Target, the RNA-binding protein Hfq from Bacillota: MKNAVLNLQDLFLNQARKEKKAVFIYLVNGVKVKGTVKGFDSYVILLEGEDKKQSLIYKHAVSTVQPVDNISIIY

Starting binder, an 88-residue minibinder: MSRISRRQLEEALDELLREIEEGDLTDEERLYNAFWIATIMMQILSPRERRRKFRRLSRVVIRNAERRRRREYRRLLERVLRRFDEQS

Predicted starting complex, target first:
């Protein structure tokens, strides 16, 4: 994959983490998970739900990520 | 700094689209890239434009996929399109 793809993914996830705003993560199997991004690396996203329970989500299982509210990645 | 301009996002989007259309990618890589492109499209494109562009992208991903995987890929990509409509 090109550096531009990796940069945008990281920018999006990092901004979501910094803003502490909720996202919906849609999985390829049709499941939708809501929570805040607590961290991520090249392979996984750490998501914390409203119940404070944390889930590790493999990036290859993710279809799309939709912010619940706007995330400020554009200036 | 982690912030980027709309122009930079649009340029990155165009590069991703070209890579899927022209690149030497596996079926899974094309699908994975298409999913991240959809996430970016929701951020920067109007509902009508993102739907139009993603339909084009979906056709490319499906055409390049092995025949046995096309039904599943079509189903997954159509699910993304429905999400676009829910967000408009």
């Amino acid at each position: 994959m090109k550096n531009a793809v990796l940069n945008l993914q990281d920018l999006f996830l990092n901004q979501a983490r910094k803003e502490k705003k909720a996202v919906f993560i849609y999985l390829v199997n049709g499941v939708k998970v809501k929570g805040t991004v607590k961290g991520f690396d090249s392979y996984v996203i750490l998501l914390e739900g409203e119940d404070k329970k944390q889930s590790l989500i493999y990036k290859h299982a993710v279809s799309t990520v939709q912010p619940v509210d706007n995330i400020s990645i554009i200036y | 700094m982690s912030r980027i301009s709309r122009r930079q996002l649009e340029e990155a989007l165009d590069e991703l689209l070209r890579e899927i259309e022209e690149g030497d990618l596996t079926d899974e890589e094309r699908l994975y890239n298409a999913f991240w492109i959809a996430t970016i499209m929701m951020q920067i494109l109007s509902p009508r434009e993102r739907r139009r562009k993603f339909r084009r992208l979906s056709r490319v991903v499906i055409r390049n996929a092995e025949r046995r995987r096309r039904r599943e890929y079509r189903r997954l990509l159509e699910r993304v399109l429905r999400r676009f409509d829910e967000q408009s």

The site on Hfq took in the N-terminal helix (including V5, L8 and F12), strand residues such as Y26 and S63 to P67, the short helical turn at K59 and H60, and both ends of the chain. Every structure and outcome here was a model's prediction, and none was measured in a lab. The starting binder, our first parent sequence, could not be placed on Hfq with any confidence. All changes were to the binder.

Trial 1 made M42G+R83E, in helices 2 and 4, where the unplaced parent had no contacts to read. The predicted effect was negative. The variant had no reliable placement either, so contacts offered no explanation.

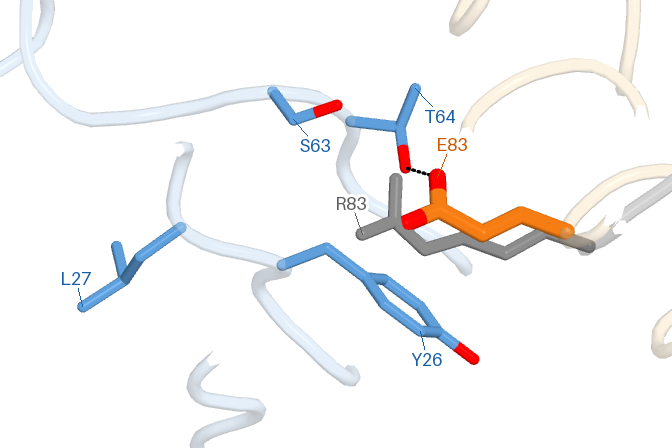
R83E near target Y26, S63 and T64, with the old side chain gray, the new one orange and target residues blue. Here and below, any dashes link polar atoms that lie close in one sampled model; the discussion ignores those that don't recur across predictions.

Trial 2 tried Y32E+A38G, both in helix 2 and again without known contacts. By the model, this binder was far more likely to bind, and it became the parent sequence. It now had a defined position, with E32 against target H60 and G38 making no consistent contact. An acid may have suited the neighborhood of target K59 and H60, or smaller side chains may have let the helix settle; the two changes could not be separated.

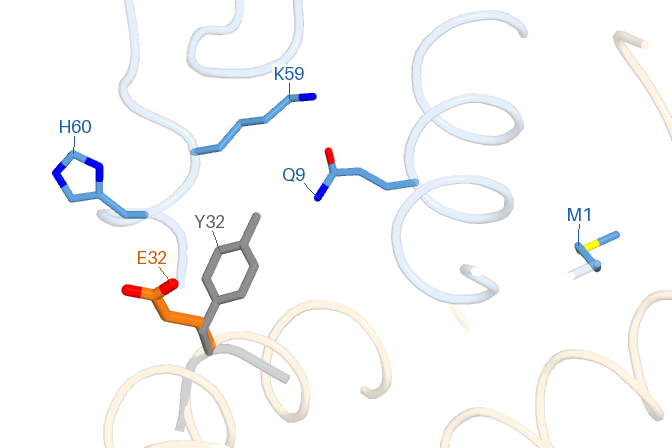
Y32E with target M1, Q9, K59 and H60.

Trial 3, R3S+I4V, altered the N-terminal loop. R3 had rested on target I73 and Y75, while I4 touched target L11 and made backbone hydrogen bonds to I73 and Y75. The variant was less likely to bind, by the model. S3 lost hold of the target, and V4 kept only L11. The shorter side chains probably anchored the loop less well.

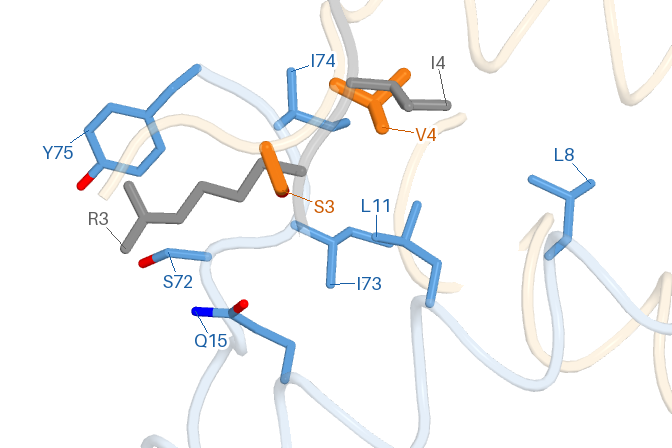
R3S+I4V with target L11, I73 and Y75.

In trial 4, L16A+E32M+R83D replaced the helix 1 leucine on target A4 and V5, the glutamate on target H60, and an arginine that lay across target Y26 and T64 and hydrogen-bonded to S63 and T64. The predicted effect was strongly negative. A16 and M32 kept their partners, but the binder shifted and its N-terminal loop lost contacts. D83 engaged target Y26 and formed a salt bridge with target K32, yet abandoned S63 and T64, perhaps for lack of reach.

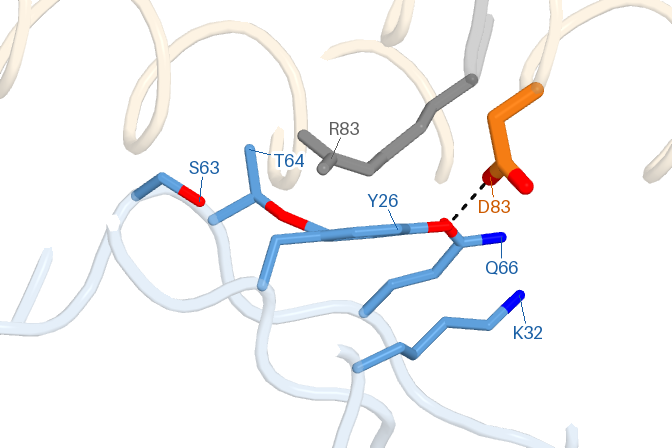
R83D with target Y26, K32, S63 and T64.

Trial 5 was E19D+N33D. E19, in helix 1, had no regular partner, and N33, in helix 2, sat against target V5. The model judged the result much less likely to bind. D33 kept V5 and gained a salt bridge to target K2, but binder W36 lost target K59. A charge beside the nonpolar V5 may have cost more than the ion pair returned.

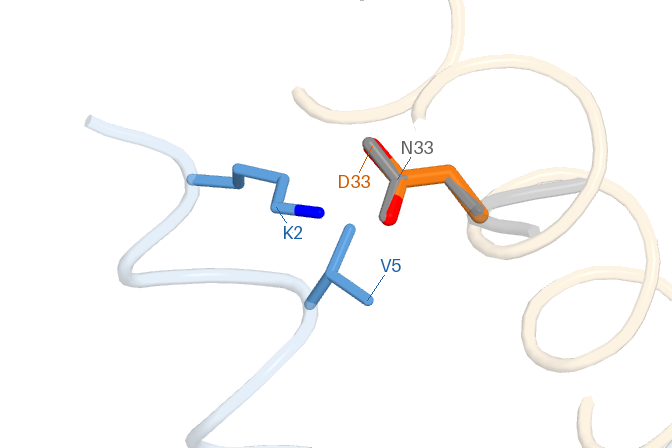
N33D with target K2 and V5.

Trial 6 combined M1Q+E32I+R83P. Binder M1 had grazed target L11, E32 met target H60, and R83 held target Y26, S63 and T64. A large negative effect was predicted. Q1 brushed target K18 and I32 stayed on H60, but P83 kept none of the arginine's contacts. Proline cannot donate hydrogen bonds and tends to distort helices, making it the likeliest cause.

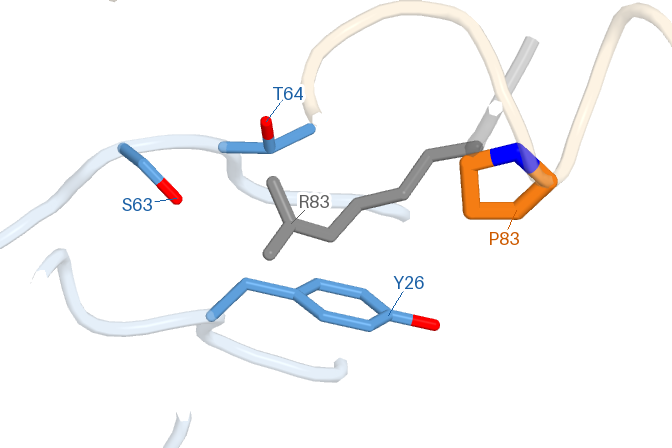
R83P with target Y26, S63 and T64.

Trial 7 introduced E19D+Q43N+R50A. Only Q43, in helix 2, had been in steady contact, with target F12 and P67; R50 lay in helix 3. The predicted effect was positive, and this became the parent sequence. N43 kept both partners, while D19 and A50 made no lasting contact. Elsewhere, binder I4 traded its backbone bonds for contact with target F12, and binder A12 and E15 reached target A4. Closer seating against the target's helix may have helped, though no single change could be credited. That E19D was tolerated here pointed to N33D as the trouble in trial 5.

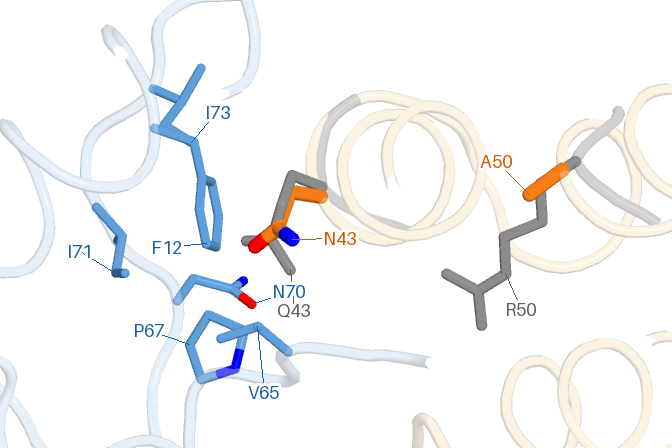
Q43N+R50A, with target F12 and P67 among the residues drawn.

Trial 8, W36F+T39Y, changed the middle of helix 2. W36 had nestled among target Q9, L13, I45, K59, V62 and V65, and T39 touched target F12 and V65 and hydrogen-bonded to the V65 backbone. Binding became far less likely, by the model, which could no longer place the binder reliably. Phenylalanine may have underfilled the tryptophan's pocket, and tyrosine may have crowded the threonine's.

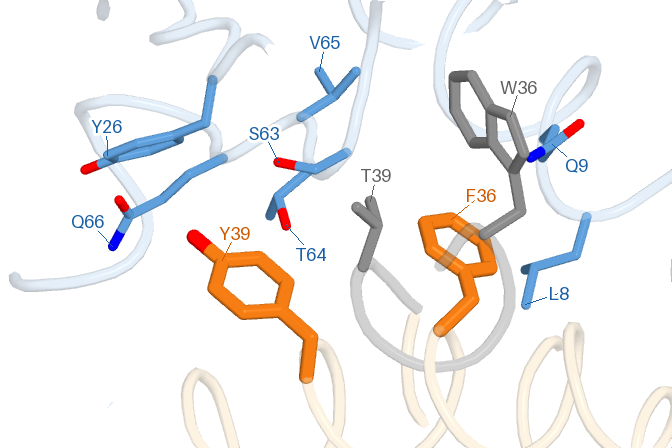
W36F+T39Y with target Q9, S63, T64 and V65.

Trial 9 made Q8L+E32T. Q8, in helix 1, had only skimmed target L8 and L11, and E32 lay on target H60. This pair had a negative predicted effect. The new leucine found no steady partner, and T32 scarcely reached H60. Binder I4 returned to the target's tail and left F12, suggesting that the arrangement from trial 7 had come undone.

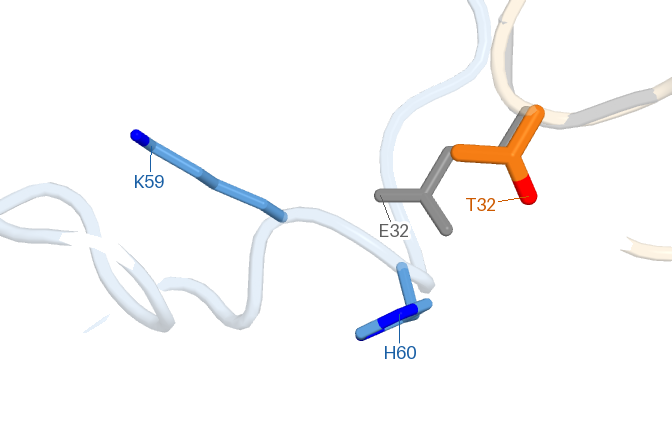
E32T with target K59 and H60.

In trial 10, E15F+L76M replaced a glutamate hydrogen-bonded to the backbone of target A4 and a helix 4 leucine on target V28. The model made this variant much less likely to bind. F15 touched A4 without the bond and M76 stayed on V28, while binder I4 lost target F12 and binder I37 lost target V5. The bulky ring may have pushed the binder away from the target's helix.

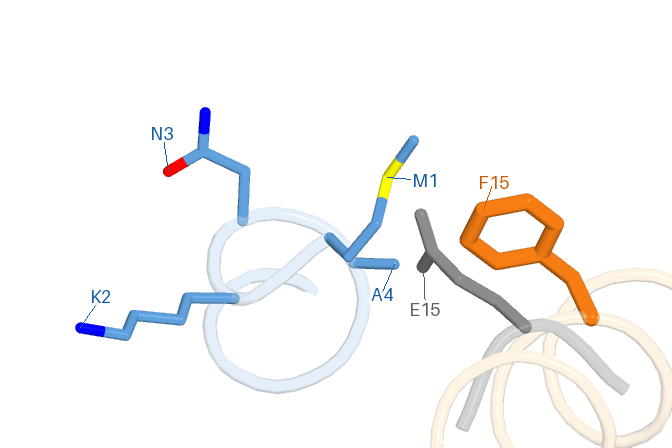
E15F with target M1, K2, N3 and A4.

Trial 11 tested I4L+T39V. I4 had covered target L8, L11 and F12, and T39 supplied the hydrogen bond to target V65. The predicted effect was large and negative. L4 kept only L11 of those partners and bonded to the backbone of target I73 and Y75. V39 touched target F12, T64 and V65 but lost the hydrogen bond. Valine is nearly threonine's shape, so the missing hydroxyl was a plausible cause, as was the loop's withdrawal from F12.

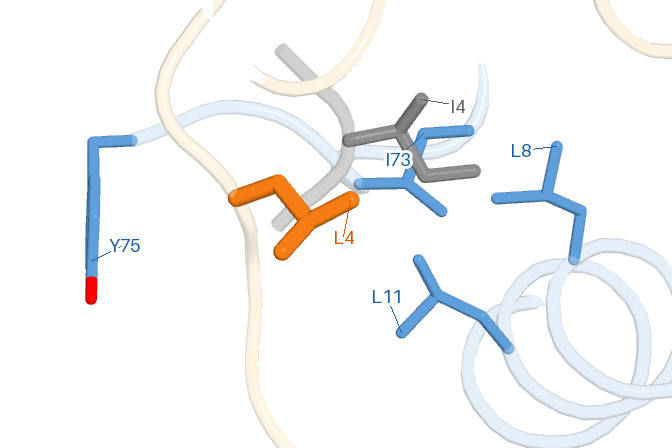
I4L with target L8, L11, I73 and Y75, the old binder laid onto the new pose.

Trial 12, E32S+R79W, changed the glutamate at target H60 and a helix 4 arginine hydrogen-bonded to the backbone of target V28. The variant came out far less likely to bind, by the model. S32 only brushed target K59 and H60. W79 spread over target Y26, G30 and S63 but gave up the bond, and binder I4 again left target F12. The added aromatic surface apparently did not make up for these losses.

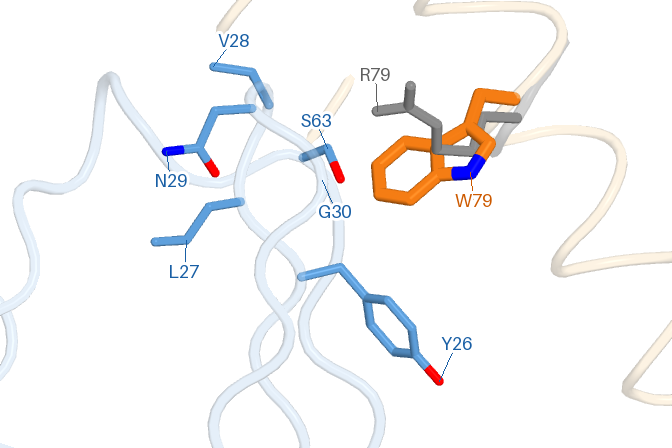
R79W with target Y26, V28, G30 and S63.

Trial 13 paired Q8L+T39N, revisiting the glutamine at the edge of target L8 and L11 and the threonine on target F12 and V65. The predicted effect was severely negative, with no dependable placement left. The binder had stayed placed with Q8L in trial 9, so suspicion fell on T39N. Asparagine can hydrogen-bond, but it lacks threonine's compact, branched shape.

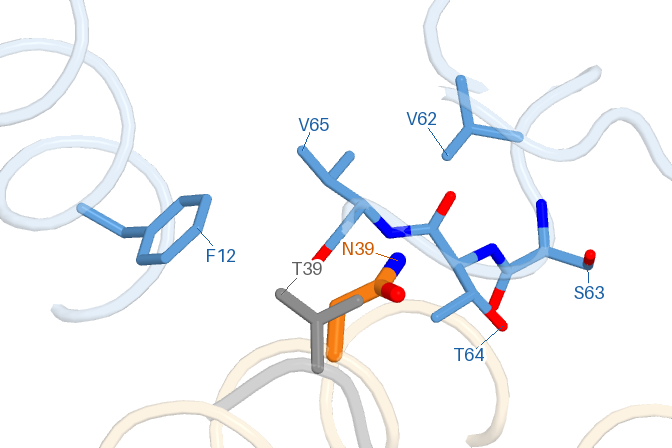
T39N with target F12, T64 and V65, the variant laid onto the earlier design's pose.

Trial 14 made L9W+W36F+N43M. Binder L9 had lightly touched target L8, W36 filled its pocket, and N43 met target F12 and P67. By the model, the chance of binding fell sharply, and the binder again had no trustworthy position. Sharing W36F with trial 8 suggested a need for the larger ring, though that change was never tested alone.

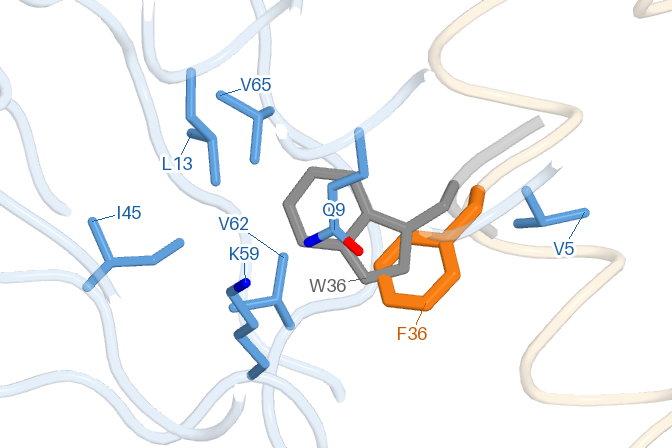
W36F with target Q9, L13, I45, K59, V62 and V65.

Trial 15 was R3K+E32M, with R3 by then just grazing target L11 and E32 still on target H60. The model found this binder less likely to bind. M32 kept H60, and K3 stretched along target S72 to Y75, but binder I4 lost target F12 and binder A12 lost target A4. Contact with the tail seemed a poor trade for contact with the helix.

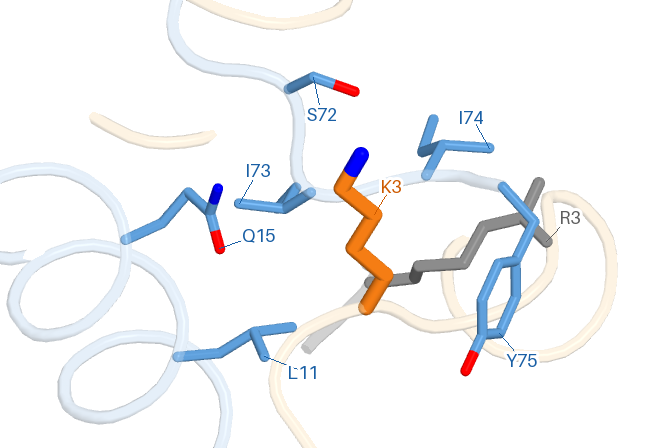
R3K with target L11 and S72 to Y75.

Trial 16 introduced S5T+I37L. S5, in the N-terminal loop, had no stable contact, and I37, in helix 2, leaned on target V5. The predicted effect was positive, and the variant became the parent sequence. T5 stayed free and L37 remained on V5. Binder W36 gained a hydrogen bond to the backbone of target K59, although binder A12 lost target L8 and E15 lost its bond to target A4. Leucine may have seated helix 2 better, but its share was not isolated.

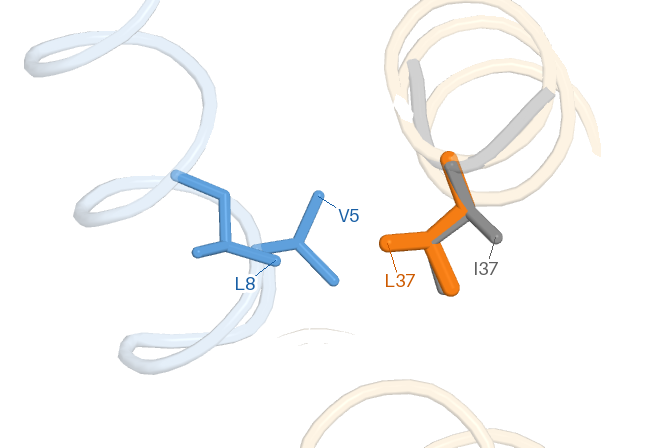
I37L with target V5 and L8.

Trial 17 tried L16A+E32N. L16 now barely reached target K2, and E32 touched target M1 and H60. The predicted effect was roughly neutral, and the parent sequence stayed. The binder shifted, with A16 on target A4 and V5 and N32 hydrogen-bonded to the backbone of target K59 and H60, while binder I4 left target L8 and F12. Gains and losses may have balanced, and a charge at position 32 appeared dispensable.

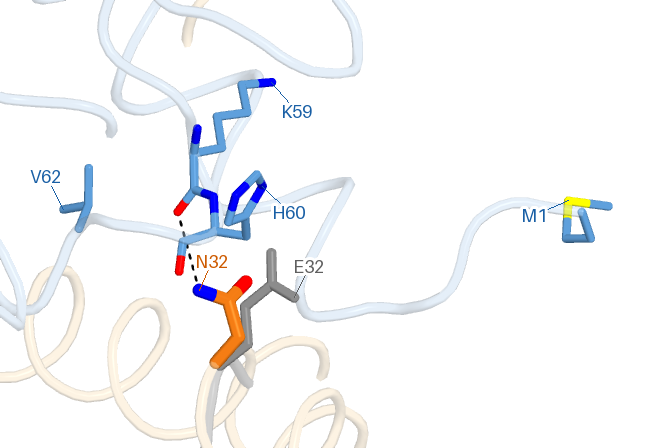
E32N with target M1, K59, H60 and V62.

The best design was that of trial 16, carrying S5T+E19D+Y32E+I37L+A38G+Q43N+R50A. It had a confidently modelled interface and was far more likely to bind than the start, by the model.

Its sequence: MSRITRRQLEEALDELLRDIEEGDLTDEERLENAFWLGTIMMNILSPREARRKFRRLSRVVIRNAERRRRREYRRLLERVLRRFDEQS

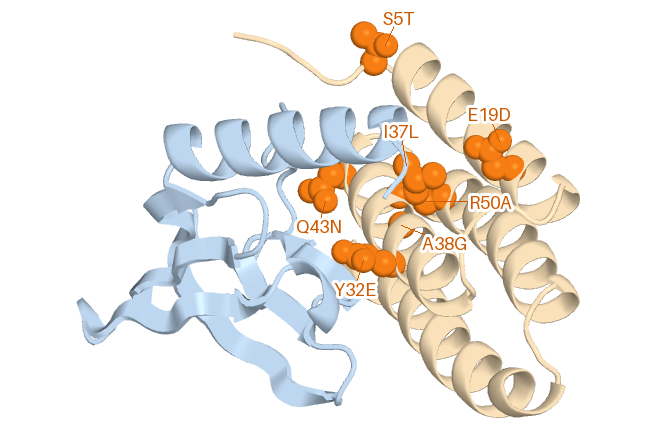
The whole final complex, with the target pale blue, the binder pale orange and side chains that differ from the start as orange spheres.

The predictions favored a binder whose helix 2 carried the interface, with tryptophan at 36 in the pocket around target L13, I45 and V62, and threonine at 39 bonding to the target V65 backbone. Aliphatic side chains at binder 4, 37 and 40 covered the target helix at V5, L8 and F12. Polar residues lined the edges: glutamate, or perhaps asparagine, at 32 by target H60, neutral asparagines at 33 and 43, and, in the final model, binder D19 and D24 paired with target K2. From helix 4, the long arginines at 79 and 83 hydrogen-bonded to the target's V28 backbone and to S63 and T64.

The predictions went against variants that shrank binder W36, replaced T39 or either of those arginines, or put an acid at 33 or a ring at 15. New salt bridges and extra contact with the target's tail did not by themselves bring a predicted gain. Because every trial combined changes, each single-position preference remained an inference.